User: The target is a PRC-barrel domain-containing protein from Archaea, with this sequence: MLEEASELMGLQVYTSAGIYLGNVTNLVIDIDKKKVEGLFINETNPLLVEESKAVSVPFRWIQSIGDIIILRYFPKRVSSKKPAAKI
The starting binder is a nanobody, numbered straight along its chain: EVQLVESGGGVVQPGGSLRLSCAASGSIIGIQAMAWYRQAPGKQRELVALIASNGRSASADSVKGRFTISRVNAKDTVYLQMNSLRPEDTALYYCYMATRQGSRDDMYWGQGTLVTVSS

In silico complex, binder last:
Amino acid sequence: MLEEASELMGLQVYTSAGIYLGNVTNLVIDIDKKKVEGLFINETNPLLVEESKAVSVPFRWIQSIGDIIILRYFPKRVSSKKPAAKI
Amino acid sequence: EVQLVESGGGVVQPGGSLRLSCAASGSIIGIQAMAWYRQAPGKQRELVALIASNGRSASADSVKGRFTISRVNAKDTVYLQMNSLRPEDTALYYCYMATRQGSRDDMYWGQGTLVTVSS
């Protein structure tokens, strides 16, 4: 698992709608279980993530890995902070 | 209005090959990706392969090494080359297109082309 994880570094990540999210810059690893828990993307597409903030994507959200990574799920828009305002 | 029309489906023996085509027409702006999905009777629709606007792609593990998605840059056409076909590849194959214009996302589906792998 960990040896294969290096192949994920730098891959472009796309939503299931084919929208570019960002590149994998780091991995989130469970050291005790020696498993990749998630993908860390330092600079995100501002159309998907407010202010292009970094996100951590759970590994279970990956649908396919090839020349790119395709997620089975990603929120349509991720707020950098949850607004308290409600109509 | 965007329309997707698939072609190239048919009946083929195990180990055979088919090439699916999907022609897109209409006012097409902001293509993010095109893809092939498939659905066998009684099963959920599943991703087969996706090609992003930059030409990079990924395929489902079940077809990796056997199916190749490609797109001609000068045309709104996507292809699926299917080699080493197996009976479990029997399904209705759908073309898919995702577009984005500003904050508006749209997703389009074709009507499907049937692929039957049978001896």
């Amino acid at each position: 698992m960990l040896e294969e994880a290096s192949e994920l570094m730098g891959l472009q990540v796309y939503t299931s709608a084919g929208i570019y999210l960002g590149n994998v810059t780091n991995l989130v690893i469970d050291i005790d279980k020696k498993k990749v828990e998630g993908l860390f993307i330092n600079e995100t597409n501002p159309l998907l993530v407010e202010e292009s903030k970094a996100v951590s994507v759970p590994f279970r959200w990956i649908q396919s890995i090839g020349d790119i990574i395709i997620l089975r799920y990603f929120p349509k828009r991720v707020s950098s902070k949850k607004p308290a305002a409600k109509i | 209005e965007v329309q997707l029309v698939e072609s190239g489906g048919g009946v083929v023996q195990p180990g055979g090959s088919l090439r699916l085509s999907c022609a897109a027409s209409g006012s097409i702006i902001g293509i993010q990706a095109m893809a092939w999905y498939r659905q066998a009777p009684g099963k959920q629709r599943e991703l087969v392969a996706l090609i992003a606007s930059n030409g990079r792609s990924a395929s489902a593990d079940s077809v990796k090494g056997r199916f190749t998605i490609s797109r001609v840059n000068a045309k709104d056409t996507v292809y699926l080359q299917m080699n080493s076909l197996r009976p479990e590849d029997t399904a209705l194959y759908y073309c898919y297109m995702a577009t984005r214009q500003g904050s508006r996302d749209d997703m389009y589906w074709g009507q499907g082309t049937l692929v039957t792998v049978s001896s």
The structures and the binding outcomes we discuss are all computed; none has been measured in an experiment. First variant: leucine 50 to aspartate with serine 59 to threonine, both in CDR2. Is this pair expected to be affinity-enhancing or affinity-reducing?

Expert: Expected to be reducing, and by a large margin. In the parent, which here is the starting design, the binder's Leu50 rests against the target's Ile70, a strand residue, while the backbone of the binder's Ser59 hydrogen-bonds to the target's Ser64. With both changes made, the model can't place the binder reliably, so no new contacts can be read. A likely reason is that Asp50 puts a negative charge against greasy Ile70. Threonine 59 came along with it, so its share is unknown. The parent stays as it was.

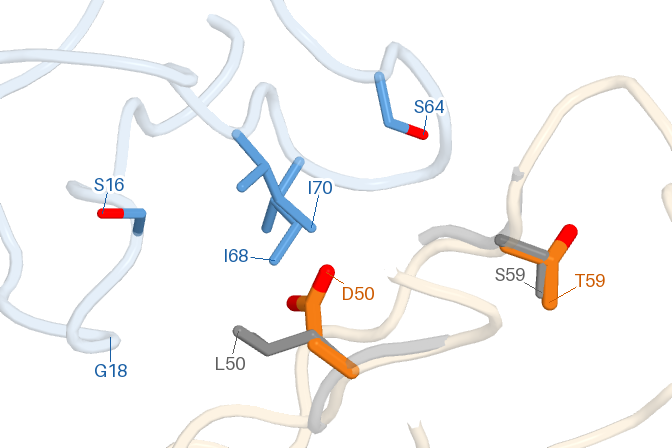
Close-up of leucine 50 to aspartate and serine 59 to threonine, laid onto the parent's pose, with old side chains gray, new ones orange and the target's Ser64, Ile68 and Ile70 blue. Dashes in these pictures mark polar contacts in a single prediction; the discussion ignores those that don't recur across predictions.

User: Next, serine 57 to leucine in CDR2 and serine 103 to glutamate in CDR3. Would this variant bind the target any differently from the parent?

Expert: Yes, much more weakly, by prediction. In the parent, Ser57 and the target's Asp67 share a hydrogen bond between their backbones, in a loop of the target. Ser103 has no lasting contact. The variant's pose is too uncertain to show what replaces them. Leucine has a backbone too, so the bond isn't ruled out by chemistry alone; perhaps its bulky, greasy side chain is a poor neighbor for charged Asp67. Glutamate 103 can't be cleared either. The parent is unchanged.

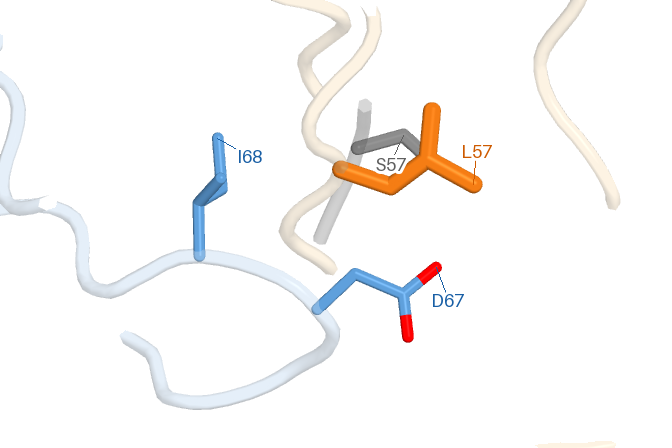
Close-up of serine 57 to leucine, laid onto the parent's pose, with the target's Asp67 and Ile68.

User: Now asparagine 54 to glutamine in CDR2, together with aspartate 105 to isoleucine in CDR3. Does that leave the predicted affinity intact?

Expert: No, affinity is predicted to increase, so this variant becomes the parent. The two sites move in opposite directions. Asn54 hydrogen-bonds to the target's Gln12, and Gln54 gives that up for slight contact with Gln12 and Tyr14. Asp105 only grazes the target's Ile19, whereas Ile105 sits firmly against Ile19 and Leu47. The gain plausibly comes from position 105, where a greasy side chain replaces a charged one beside two greasy residues, though the changes were not separated.

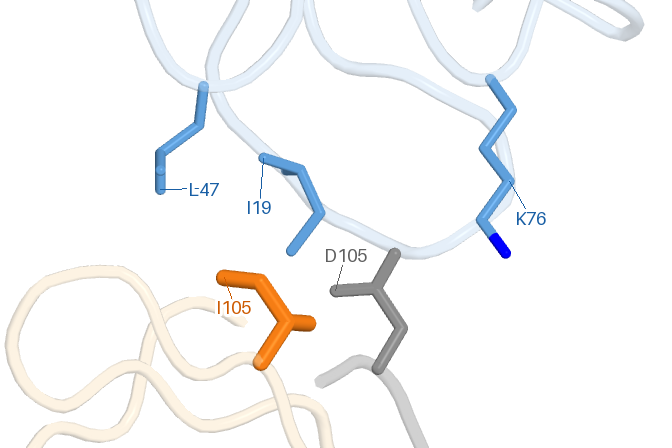
Close-up of aspartate 105 to isoleucine, with the target's Ile19 and Leu47.

User: From that parent, take serine 57 to leucine again, this time with isoleucine 105 to tyrosine. Would the pair tighten or loosen the grip on the target?

Expert: Loosen it, and severely, according to the prediction. The parent has Ser57 bonded backbone to backbone with the target's Asp67, and Ile105 nestled against the target's Ile19 and Leu47. Neither contact can be confirmed in the variant, because its predicted pose is unreliable. Tyrosine is larger than isoleucine and carries a polar hydroxyl, which may suit that greasy spot less well. Leucine 57 is present in both variants that carry it, each time with a partner, so neither change can be blamed alone. The parent holds.

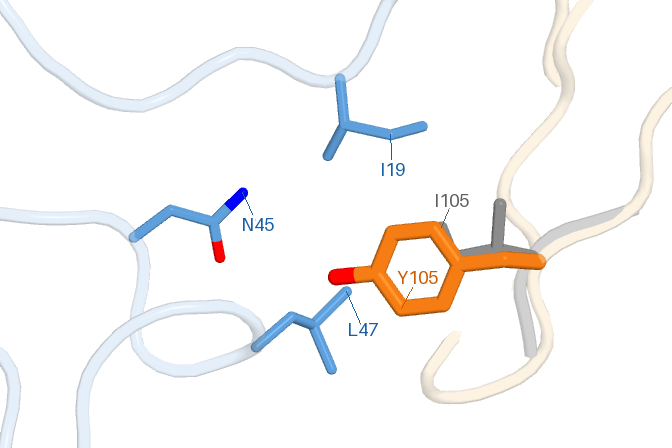
Close-up of isoleucine 105 to tyrosine, laid onto the parent's pose, with the target's Ile19, Asn45 and Leu47.

User: What about alanine 58 to aspartate and serine 59 to alanine, neighbors in CDR2? Is this likely to strengthen binding?

Expert: No, it probably weakens it greatly. Ala58 lies against the target's Ile68 and Ile70, and the backbone of Ser59 hydrogen-bonds to the target's Ser64. The variant has no dependable pose to compare. Aspartate 58 would bring a charge to two isoleucines, a probable mismatch. Alanine 59 removes only a side-chain hydroxyl that the Ser64 bond doesn't use, so it looks the less suspect of the two, but that remains an inference. The parent is kept.

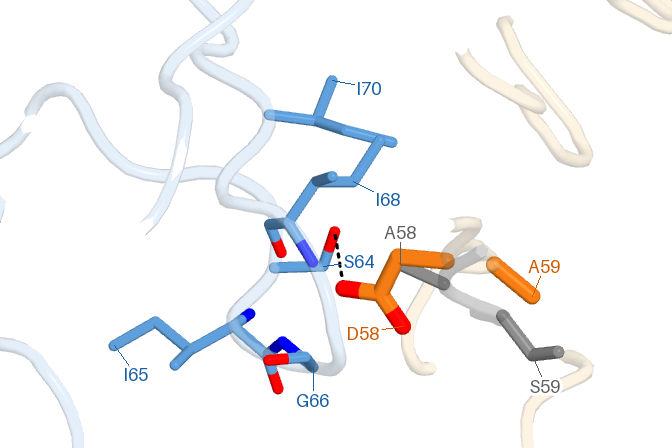
Close-up of alanine 58 to aspartate and serine 59 to alanine, with the target's Ser64, Ile68 and Ile70.

User: Serine 59 to threonine returns, now with tyrosine 96 to glutamine in CDR3. Is the pair expected to be affinity-enhancing or affinity-reducing?

Expert: Expected to be strongly reducing. Tyr96 does two jobs in the parent: its side chain hydrogen-bonds to the backbone of the target's Ala17, in a loop, and its ring lies against the same residue. The Ser59 backbone bond to the target's Ser64 is also at stake. The model loses confidence in the whole arrangement once both are changed. Glutamine can still hydrogen-bond but has no aromatic ring, which may be what is missed. Threonine 59 could contribute. The parent stays.

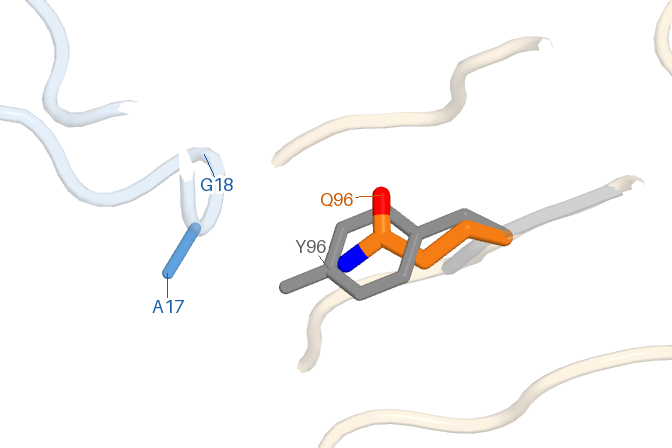
Close-up of tyrosine 96 to glutamine, laid onto the parent's pose, with the target's Ala17 and Gly18.

User: Consider leucine 50 to phenylalanine, once more with serine 59 to threonine. Would this variant bind any differently from the parent?

Expert: Yes, more weakly, the prediction says, though the pose is readable this time. Phe50 reaches more of the target than Leu50 did: Tyr14, Gly18 and Ile68 as well as Ile70. Thr59 keeps the backbone hydrogen bond to the target's Ser64. What disappears is the contact between the binder's Ala58 and the target's Ile70. Phenylalanine's extra bulk may crowd out that neighbor, so more contact at one position need not mean a better interface. The parent is retained.

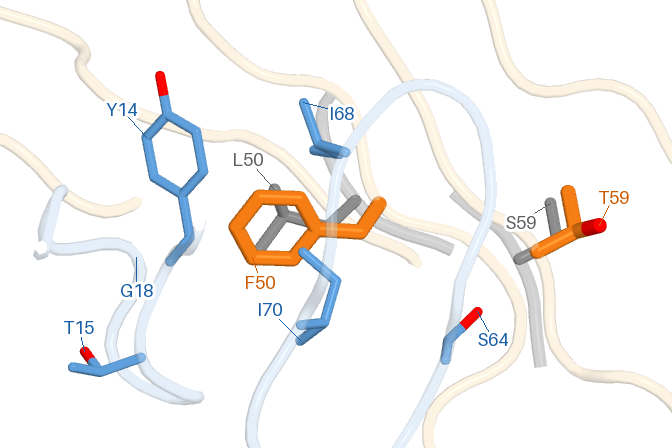
Close-up of leucine 50 to phenylalanine and serine 59 to threonine, with the target's Tyr14, Gly18, Ser64, Ile68 and Ile70.

User: Now two acids: glutamine 32 to glutamate in CDR1 and glutamine 54 to aspartate in CDR2. Is the binder's predicted affinity left intact?

Expert: No, it is predicted to rise, and this variant becomes the parent. Gln32 has only light contact with the target's Tyr14 and Gly18; the side chain of Glu32 hydrogen-bonds to the backbone of the target's Tyr20. Gln54 lightly meets Gln12 and Tyr14; Asp54 hydrogen-bonds to Gln12. Both acids turn loose contact into a defined polar one, which probably helps. How the gain divides between them is not known.

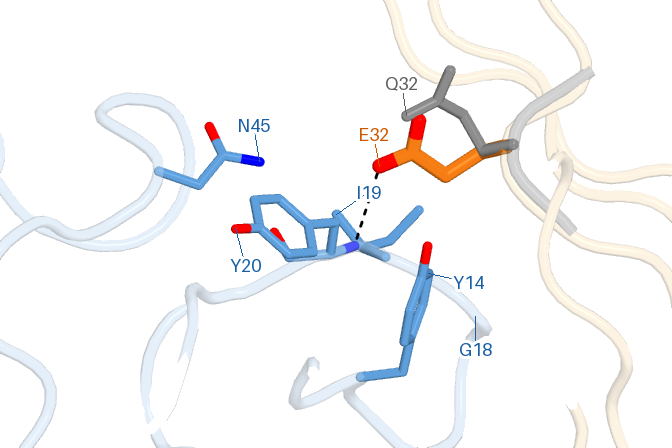
Close-up of glutamine 32 to glutamate, with the old binder laid onto the new pose and the target's Tyr14, Gly18 and Tyr20.

User: With that parent, try arginine 56 to glutamate and serine 57 to threonine in CDR2. Would they tighten or loosen the grip?

Expert: Loosen it, with a large predicted loss. Arg56 lies against the target's Asp67, and Ser57 shares a backbone-to-backbone hydrogen bond with that same residue. The variant's interface can't be modelled with confidence. Replacing arginine with glutamate sets one negative charge facing another, so repulsion is a likely cause. Threonine 57 is a milder swap, but it isn't tested separately. The parent remains.

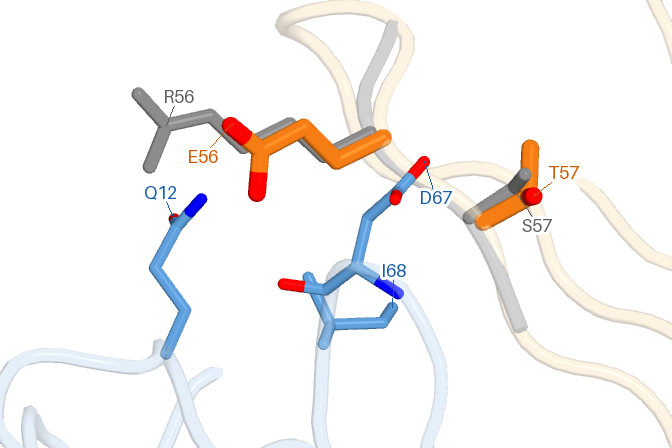
Close-up of arginine 56 to glutamate and serine 57 to threonine, with the target's Asp67 and Ile68.

User: Next come alanine 52 to proline in CDR2 and aspartate 106 to threonine in CDR3. Is this variant likely to strengthen binding?

Expert: No, it probably weakens it a great deal. The contacts don't show why. Ala52 touches the target's Tyr14, and Pro52 touches Tyr14 and Ile68. The binder's Leu50 gains Gly18, while its framework residue Leu47 loses the target's Gln63. Position 106 has no lasting contact before or after. Proline stiffens the backbone, which might disturb CDR2, but that is only a possibility. The parent is unchanged.

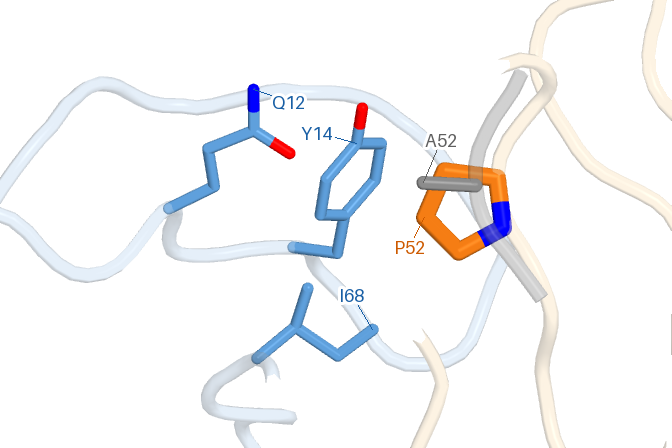
Close-up of alanine 52 to proline, with the target's Gln12, Tyr14 and Ile68.

User: Then arginine 56 to tyrosine, with aspartate 106 to serine. Expected to be enhancing or reducing?

Expert: Expected to be reducing, again by a wide margin. Arg56 is beside the target's Asp67, whereas Asp106 has no lasting contact to lose. The variant yields no trustworthy pose. Tyrosine is large enough to make contact but lacks arginine's positive charge, which probably matters opposite an acid. Serine 106 was changed at the same time, so the case against tyrosine is strong suspicion rather than proof. The parent carries on.

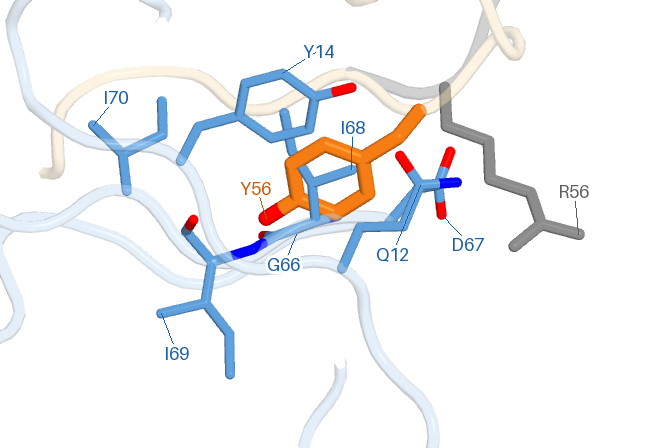
Close-up of arginine 56 to tyrosine, laid onto the parent's pose, with the target's Asp67 and Ile68.

User: Glutamate 32 to tryptophan in CDR1, and serine 59 to asparagine in CDR2: does this variant bind any differently from the parent?

Expert: Yes, far more weakly, by prediction, and the contact picture doesn't account for the size of the drop. Trp32 gives up Glu32's hydrogen bond to the backbone of the target's Tyr20 but lies against Tyr14 and Tyr20. Asn59 makes a backbone hydrogen bond to the target's Ser64, where the parent's Ser59 has only slight contact in this model. The binder's Leu50 also gains Gly18. Losing the polar contact at position 32 may hurt, but the rest looks favorable. The parent is kept.

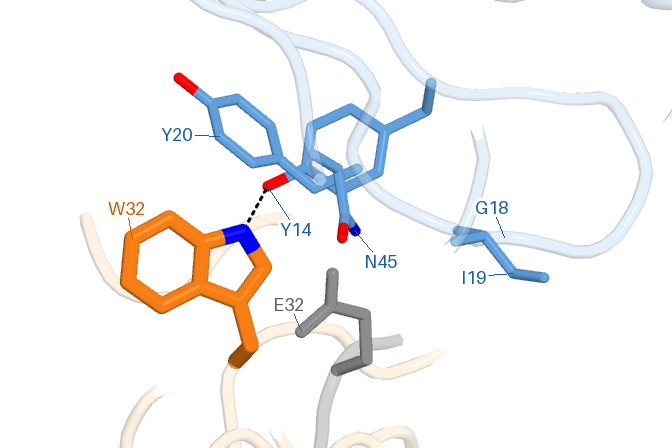
Close-up of glutamate 32 to tryptophan, with the target's Tyr14, Gly18 and Tyr20.

User: Arginine 56 to valine, paired with alanine 98 to methionine in CDR3. Does the predicted affinity survive?

Expert: No, affinity is predicted to drop sharply. Arg56 neighbors the target's Asp67, and Ala98 lightly meets Ala17, Gly18 and Ile19 in the target's loop. Neither new side chain can be placed with confidence. Valine, like tyrosine, offers no charge to Asp67, which may be the main fault. Methionine is also much bigger than alanine and could be too large for its spot. The two effects can't be told apart, and the parent stands.

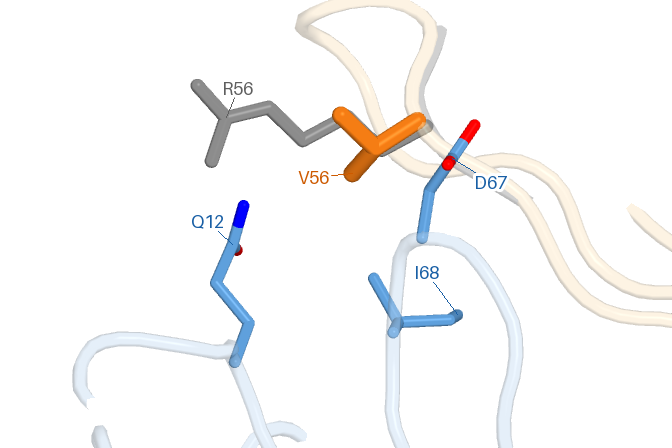
Close-up of arginine 56 to valine, with the target's Gln12, Asp67 and Ile68.

User: Isoleucine 105 to glutamine and aspartate 106 to threonine, side by side in CDR3: tighten or loosen?

Expert: Loosen it, the prediction says, though not drastically. Gln105 still lies against the target's Ile19 and Leu47, as Ile105 did, and position 106 again has no lasting contact. Elsewhere, the binder's Glu32 gains contact with Tyr20 and its Leu47 loses Gln63. Glutamine is polar where isoleucine is greasy, so the same two neighbors are probably less well served. Threonine 106 may play some part. The parent is unchanged.

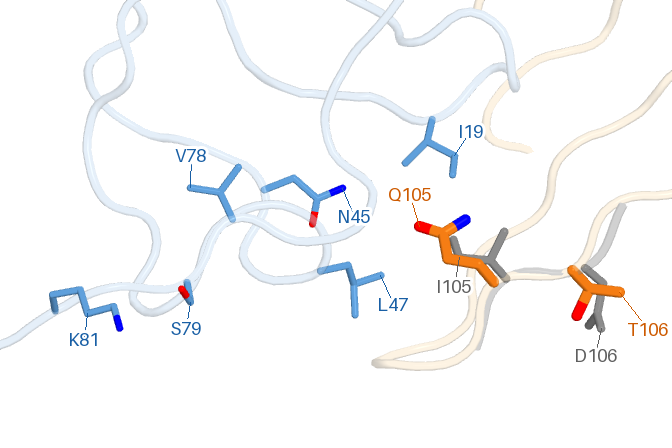
Close-up of isoleucine 105 to glutamine and aspartate 106 to threonine, with the target's Ile19, Asn45 and Leu47.

User: Now two valines: alanine 33 to valine in CDR1 and alanine 98 to valine in CDR3. Likely to strengthen binding?

Expert: Yes, likely, and this variant becomes the parent. Ala33 touches the target's Gly18; Val33 touches Gly18 and Tyr14. Ala98 has only light contact with the loop, while Val98 sits firmly against Gly18. The binder's Met107 also gains Ile19. There are costs: Glu32 loses its hydrogen bond to the backbone of Tyr20, and Arg100 loses Leu47. The modest extra greasy surface probably outweighs them, though the pair can't be split.

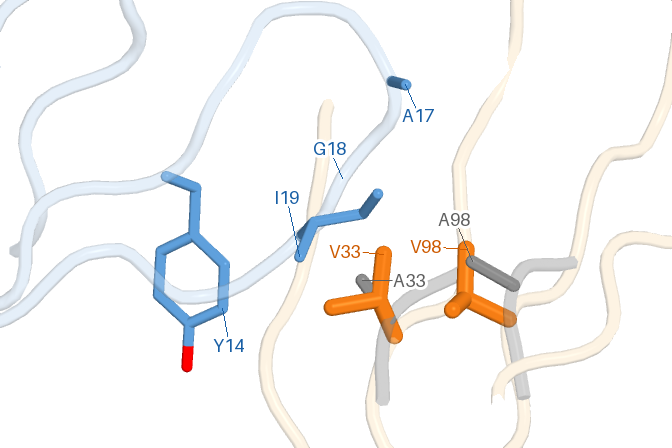
Close-up of alanine 33 to valine and alanine 98 to valine, with the target's Tyr14, Ala17, Gly18 and Ile19.

User: From there, valine 33 goes back to alanine, and serine 103 becomes arginine in CDR3. Enhancing or reducing?

Expert: Expected to be neither; the two designs are predicted to bind about equally well, and the parent is kept. Ala33 drops the target's Tyr14 but keeps Gly18. Arg103 settles against the target's Leu47, which Ser103 only brushes. Glu32 regains its bond to the backbone of Tyr20 and Arg100 regains Leu47, while Met107 loses Ile19. Gains and losses may simply cancel.

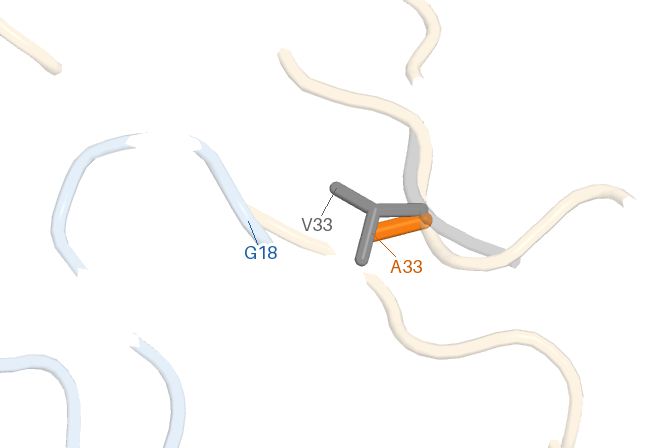
Close-up of valine 33 to alanine, with the old binder laid onto the new pose and the target's Gly18.

User: Keep arginine at 103 in place of serine, but pair it with arginine 100 to isoleucine. Would this variant bind differently from the parent?

Expert: Yes, more weakly, by prediction. Arg100 has slight contact with the target's Asn45 and Leu47, and Ile100 keeps only a trace of Leu47. Arg103 again lies against Leu47. Meanwhile, the binder's Val98 loses Gly18 and its Met107 loses Ile19. Those losses elsewhere in CDR3 may outweigh the one gain, but which change causes them is unclear. The parent stays.

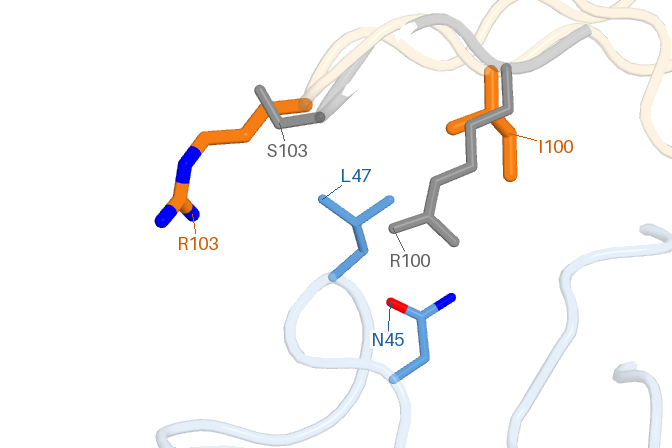
Close-up of serine 103 to arginine and arginine 100 to isoleucine, with the target's Asn45 and Leu47.

User: And aspartate 54 to asparagine with arginine 100 to leucine: is affinity left intact?

Expert: No, affinity is predicted to drop. Asp54's hydrogen bond to the target's Gln12 fades to slight contact with Asn54, and Leu100 loses Arg100's light touch on Asn45 while keeping some on Leu47. The lost polar contact is a plausible cause. Still, asparagine did bond to Gln12 in the starting design, so it can work there, and leucine 100 may share the blame. The parent is retained.

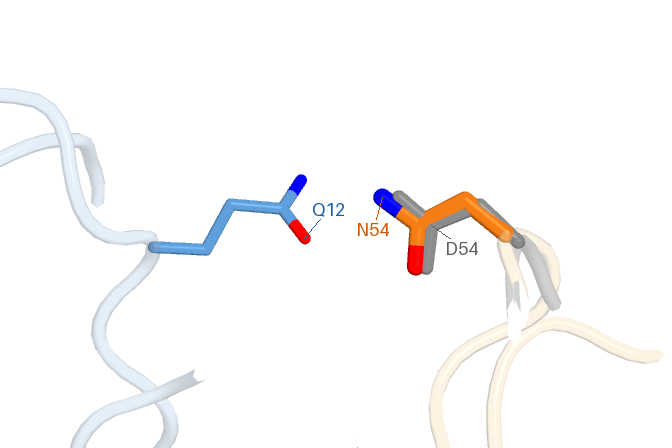
Close-up of aspartate 54 to asparagine, with the target's Gln12.

User: Which design is the overall best, then?

Expert: The one with the two valines. It differs from the start by glutamine 32 to glutamate, alanine 33 to valine, asparagine 54 to aspartate, alanine 98 to valine and aspartate 105 to isoleucine. It is predicted to bind far better than the start, with moderate confidence in its interface. Its sequence is: EVQLVESGGGVVQPGGSLRLSCAASGSIIGIEVMAWYRQAPGKQRELVALIASDGRSASADSVKGRFTISRVNAKDTVYLQMNSLRPEDTALYYCYMVTRQGSRIDMYWGQGTLVTVSS

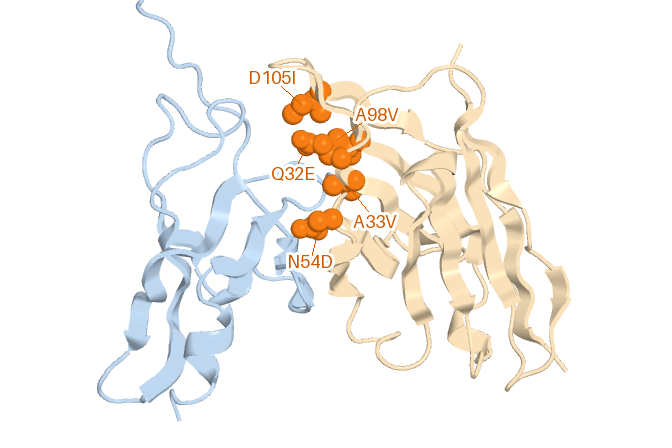
The whole final complex, with the target pale blue, the binder pale orange and the side chains that differ from the start shown as orange spheres.

User: What does this target want from a binder?

Expert: The predictions favor a greasy core with polar contacts around it. For the core, they favor leucine at 50, against the target's Ile70; aspartate and the bulkier phenylalanine both fared worse, each alongside threonine 59. Small alanine suits 58, near Ile68 and Ile70, and 52, near Tyr14. Isoleucine suits 105, against Ile19 and Leu47, better than aspartate, tyrosine or glutamine in the pairs tried. Valine at 98 fits beside Gly18; at 33, valine and alanine may serve about equally.

Around that core, keep arginine at 56 facing the target's Asp67: glutamate, tyrosine and valine all came with large predicted losses. Keep Tyr96 for its ring and its bond to the backbone of Ala17. Aspartate at 54 can bond to Gln12. Glutamate at 32 came in with a gain, but its bond to Tyr20 is absent from the best design, so it looks helpful rather than essential. Ser57 and Ser59 meet Asp67 and Ser64 through their backbones, and every variant that altered either was predicted to be worse, always with a partner change.

What to avoid is charge against the isoleucines, loss of the positive charge at Asp67, and bulk added merely to gain contacts. Since every variant here paired two changes, single changes would be the way to settle the remaining doubts.